User: How does this minibinder sit on its target, a ferredoxin from Bacillota?
Target: MGKVLLVNHLRCVGCGTCEVVCSLVHEGICSPVLSRIRIVRHEKKGYHIPITCASCEKAPCIEACPMEAIQKDKETGGVILHQDQCIGCKQCIQSCPFGHINFNFEKGTAFKCDLCQGDPQCVKFCWTQAISFTSLDAAIDAKRQTFADRIMKELKQET
Starting design: SVLDKMKEILEKVKKYGVDDWVIRTIKRILKKFEEMGDEIDDEQAEKAIKFLEAIVELAEKRK

Reply: All structures and binding outcomes here are computed, not measured. The binder uses its second and third helices. On helix 2, Trp21 lies against target Glu19, Val20, Ser23 and Cys30 through Pro32, while Thr25 meets target Gly16 and Val20. On helix 3, Phe51 touches target Thr17, Val20, Val21 and Phe125. Side chains from both helices surround target Trp127. Each step is compared with the parent sequence, the best design so far.

User: What do I29V and K32R do together on helix 2?

Reply: Predicted affinity is about the same. Val29 keeps isoleucine's contacts with target Cys15 and Trp127. Arg32, like lysine, touches target Val13 and Trp127, and it adds a hydrogen bond to that valine's backbone without evident benefit. Neither change is kept.

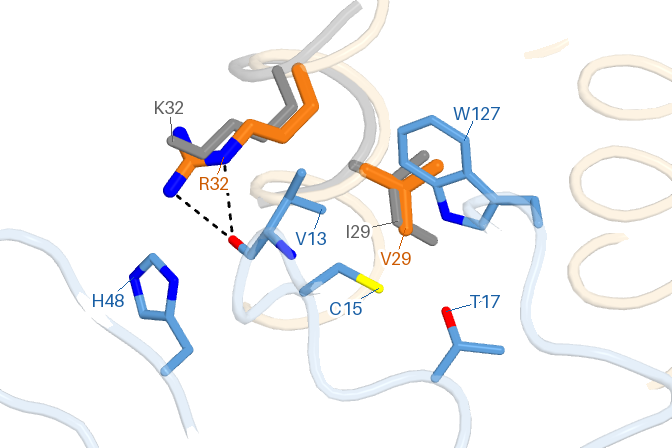
K32R and I29V, with old side chains gray, new ones orange and target residues blue, including Val13, Cys15 and Trp127. Each close-up shows one of several predicted models, with close polar atoms joined by dashes; the text follows the consensus of the predictions, so the two can differ.

User: And K47W, on helix 3?

Reply: It is predicted to destabilize the complex greatly, and is dropped. Lys47 rests against target Trp127, whereas the variant cannot be placed reliably. A bulky indole may not fit there, but no dependable contacts confirm this.

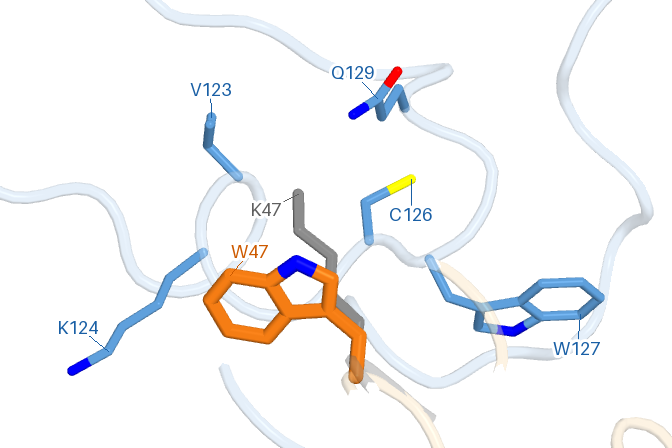
K47W laid onto the parent sequence's pose, near target Lys124, Trp127 and Gln129.

User: What about W21F, on helix 2?

Reply: Predicted affinity is higher. Phe21 gives up target Ser23 but retains target Glu19, Val20, Cys30, Ser31 and Pro32. No new contact explains the gain, though the smaller nonpolar ring may fit this patch more comfortably. W21F enters the parent sequence.

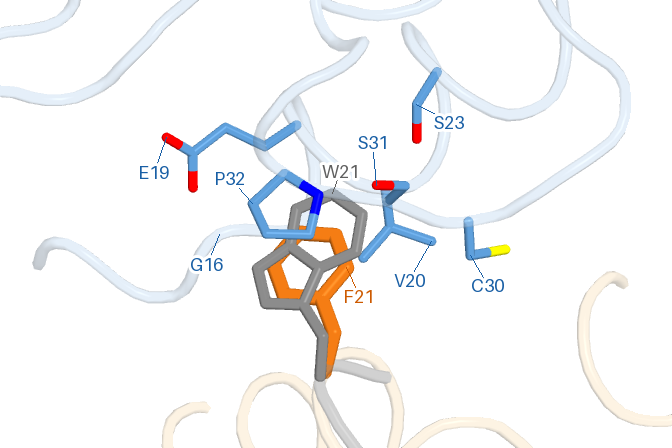
W21F beside target Glu19, Val20, Ser23 and Cys30 through Pro32.

User: Suppose a step pairs D19S, in a binder loop, with T25S on helix 2.

Reply: The pair lowers predicted affinity and is discarded. Binder residue 19 only grazes target Cys30 in either form. Ser25 trades threonine's packing on target Gly16 and Val20 for hydrogen bonds to the backbone of target Cys15 and Thr17, and binder Arg28 comes against target Arg41. The lost packing may matter, but this step cannot separate the changes.

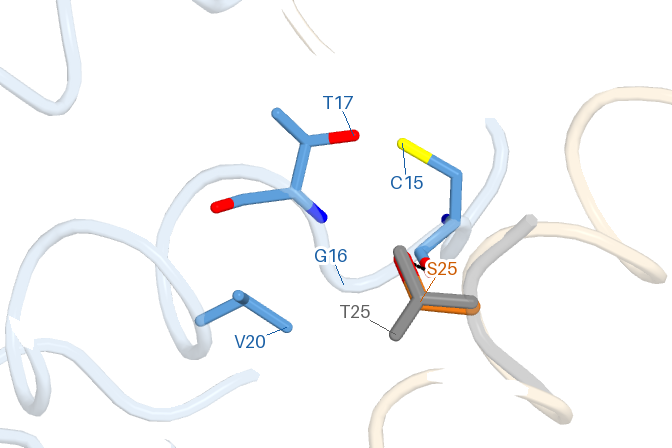
T25S with target Cys15, Gly16, Thr17 and Val20.

User: How does F21H fare?

Reply: It is predicted to destabilize the complex. His21 hydrogen-bonds to the backbone of target Cys30 and stays on that loop, but loses target Glu19 and Val20. A smaller, polar ring seems to cover the target helix poorly, so Phe21 stays.

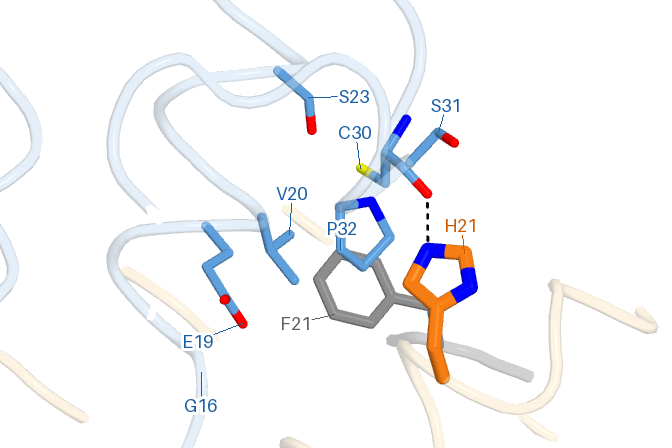
F21H near target Glu19, Val20 and Cys30 through Pro32.

User: What happens with F33L on helix 2 plus L58F on helix 3?

Reply: Predicted affinity is lower, and neither is kept. Leu33 still touches target Trp127, while Phe58 retains target Leu24 and adds target Cys30. These contacts do not explain the loss or show which change causes it.

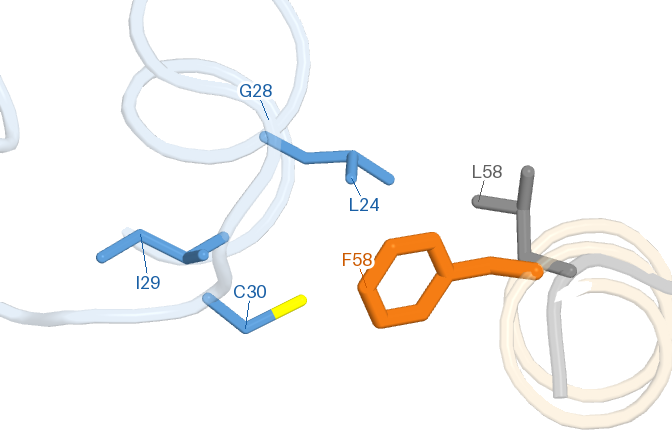
L58F with target Leu24, Gly28, Ile29 and Cys30.

User: And T25S by itself?

Reply: Alone, it also lowers predicted affinity. Serine again leaves target Gly16 and Val20 to bond with the backbone of target Cys15 and Thr17. Binder Arg28 and Ile40 gain contacts with target Arg41 and Trp127, respectively. Threonine's methyl group probably supplies packing worth more than these additions, and Thr25 remains.

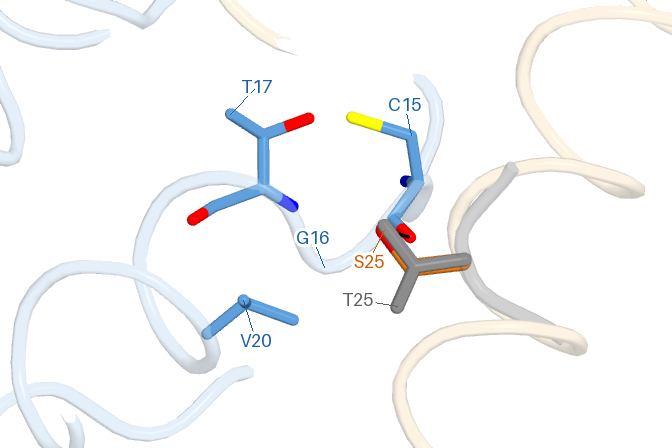
T25S alone, beside target Cys15 through Thr17 and Val20.

User: What does F51M do on helix 3?

Reply: Predicted affinity is much lower, so Phe51 stays. Met51 holds target Phe125 but loses target Thr17, Val20 and Val21, and binder Lys32 and Met36 come away from target Trp127. New contacts from binder Asp19, Thr25 and Ala54 do not compensate. A flexible chain apparently cannot replace the broad ring.

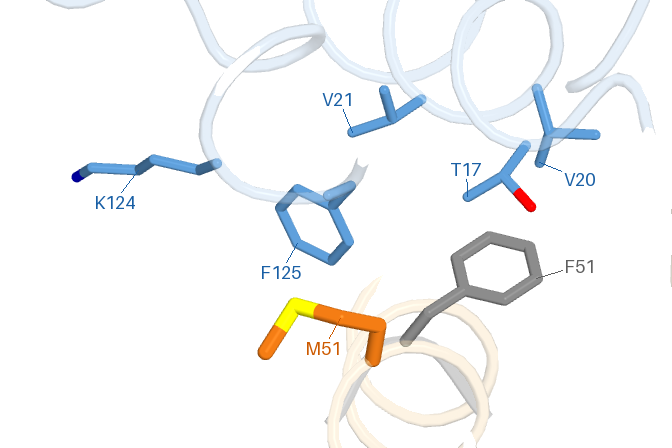
F51M among target Thr17, Val20, Val21 and Phe125.

User: How about T25L combined with K50Y on helix 3?

Reply: Together they are predicted to destabilize the complex severely, and both are dropped. In the parent sequence, Thr25 sits against target Gly16 and Val20, and Lys50 just brushes target Phe125. The variant has no trustworthy binding arrangement. Leucine might crowd the target backbone, but either change could be responsible.

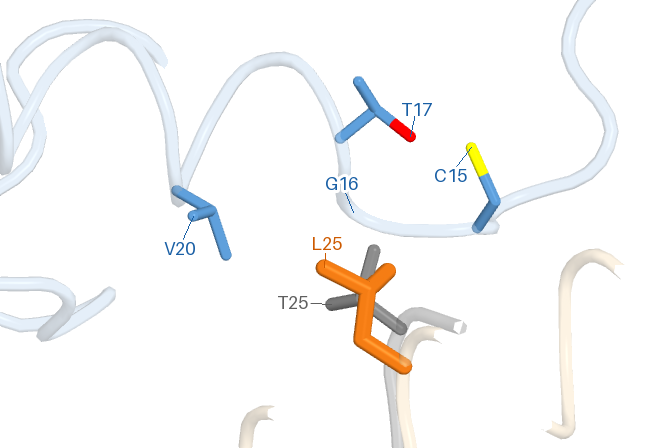
T25L near target Cys15, Gly16, Thr17 and Val20.

User: What about F21W with K32Y?

Reply: This step gives lower predicted affinity. Both residues keep their predecessors' target partners, but binder Met36 loses target Trp127. The result fits the earlier preference for Phe21, although Tyr32 may contribute too. The parent sequence stands.

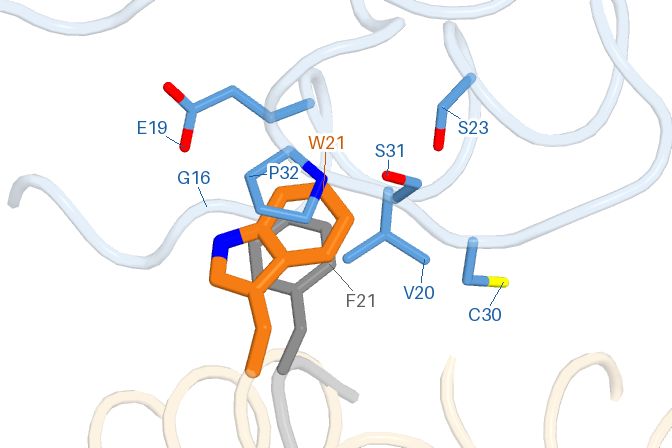
F21W beside target Glu19, Val20 and Cys30 through Pro32.

User: And V22A, on helix 2?

Reply: Predicted affinity is essentially unchanged. Alanine touches target Cys30 as valine does, and binder Asp19 now packs against that cysteine and hydrogen-bonds to its backbone. Valine's extra bulk may be dispensable, or offset by those contacts. Val22 is retained.

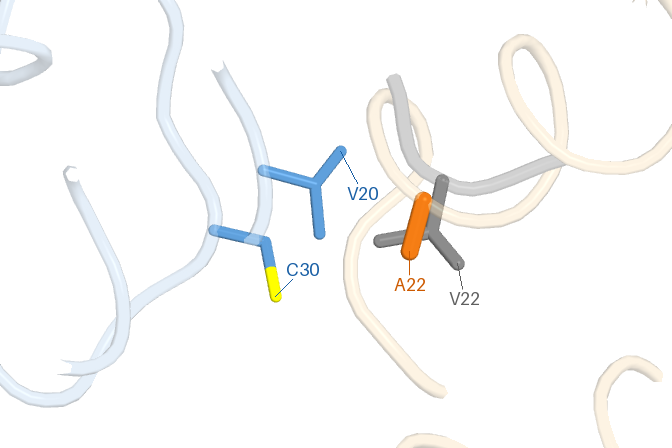
V22A with target Val20 and Cys30.

User: What comes of D19S with A54L on helix 3?

Reply: The pair is predicted to stabilize the complex, and both join the parent sequence. Ala54 has no consistent target contact, whereas the longer Leu54 reaches target Phe125. Ser19, like aspartate, only skims target Cys30. Added hydrophobic packing is a plausible explanation, but A54L is not tested alone.

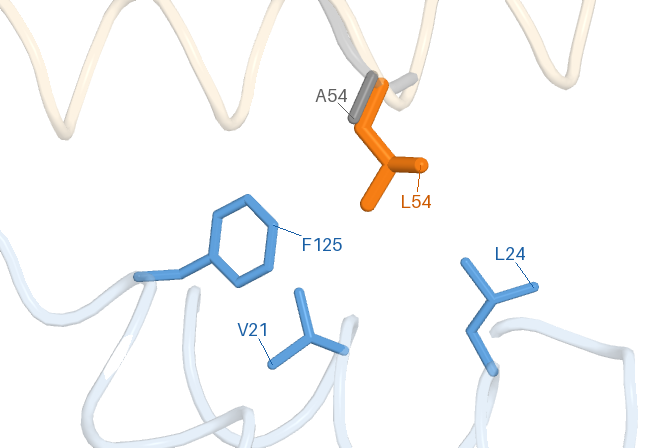
A54L near target Val21, Leu24 and Phe125.

User: How does F51M behave in this parent sequence?

Reply: Once more, predicted affinity is far lower. Met51 keeps target Thr17 and Phe125 but loses target Val20 and Val21. Although binder Ile55 picks up target Val20, neighboring side chains seem unable to stand in for the ring. The change is rejected.

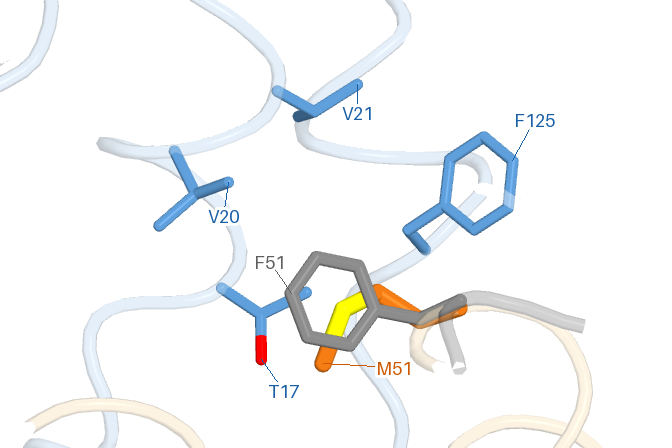
F51M with target Thr17, Val20, Val21 and Phe125.

User: What about A48H, also on helix 3?

Reply: A large destabilization of the complex is predicted. Ala48 lies against target Trp127, while His48 makes no lasting target contact. Binder Arg28 gains a hydrogen bond to the backbone of target Cys15, which does not make up for it. Histidine is probably too large or polar for this spot, so alanine stays.

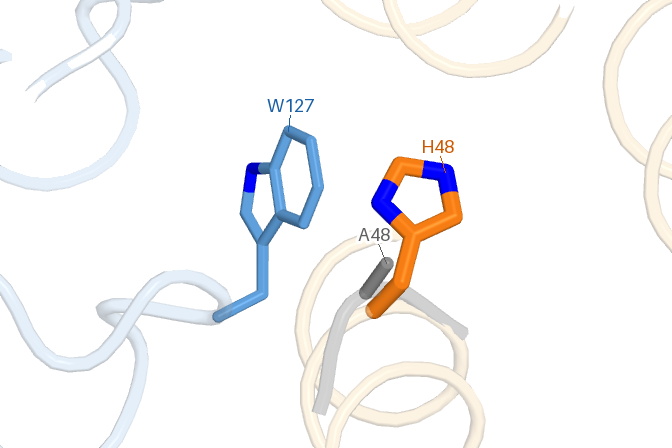
A48H beside target Trp127.

User: And F51L?

Reply: It leaves predicted affinity much lower and is not kept. Leu51 touches target Thr17 and Phe125 but, like methionine, misses target Val20 and Val21. Hydrophobicity alone appears insufficient without phenylalanine's reach and flat shape.

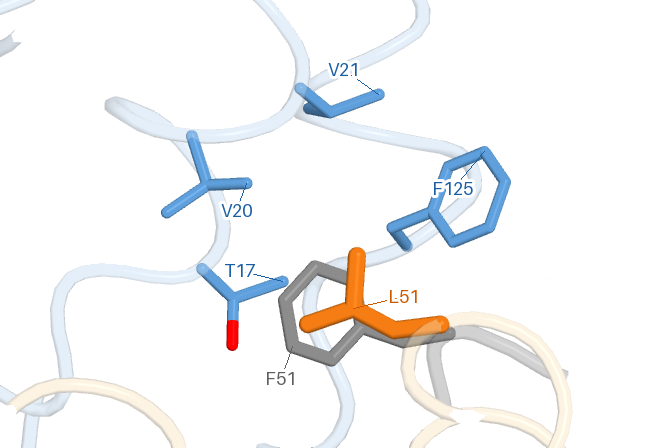
F51L among target Thr17, Val20, Val21 and Phe125.

User: What does K50R do?

Reply: It makes little difference to predicted affinity. Lys50 now packs against target Phe125, close to the likewise positive target Lys124. Arg50 keeps the packing and avoids that close approach of charges, with no clear gain. Lys50 remains.

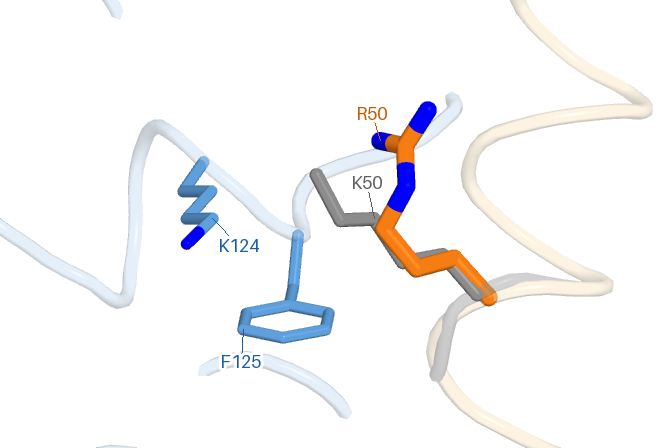
K50R with target Lys124 and Phe125.

User: Which design is best overall, and what does this target want?

Reply: The best carries D19S, W21F and A54L, with higher predicted affinity than the start and a confidently modelled interface.
Final design: SVLDKMKEILEKVKKYGVSDFVIRTIKRILKKFEEMGDEIDDEQAEKAIKFLELIVELAEKRK

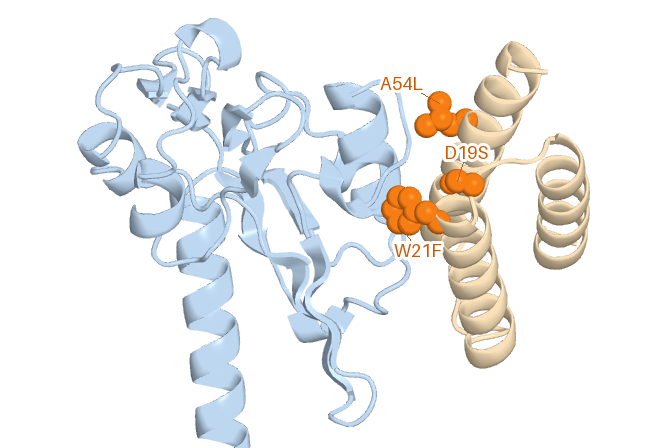
The final complex, with the target pale blue, the binder pale orange and the side chains changed by D19S, W21F and A54L as orange spheres.

The predictions favor closely fitted nonpolar packing. Binder position 51 wants phenylalanine, spanning target Thr17, Val20, Val21 and Phe125. Position 21 prefers phenylalanine to tryptophan or histidine, bridging target Val20 and the target's Cys30 loop. Position 25 favors threonine over serine against target Gly16 and Val20, and position 48 suits a small alanine against target Trp127. Leu54, favored together with Ser19, extends the packing on target Phe125. Binder positions 22, 29, 32 and 50 tolerate the conservative changes tried.

The predictions argue against methionine or leucine at binder position 51, tryptophan at 47 and histidine at 48. They also disfavor giving up packing on target Val20 in exchange for hydrogen bonds to the target's backbone.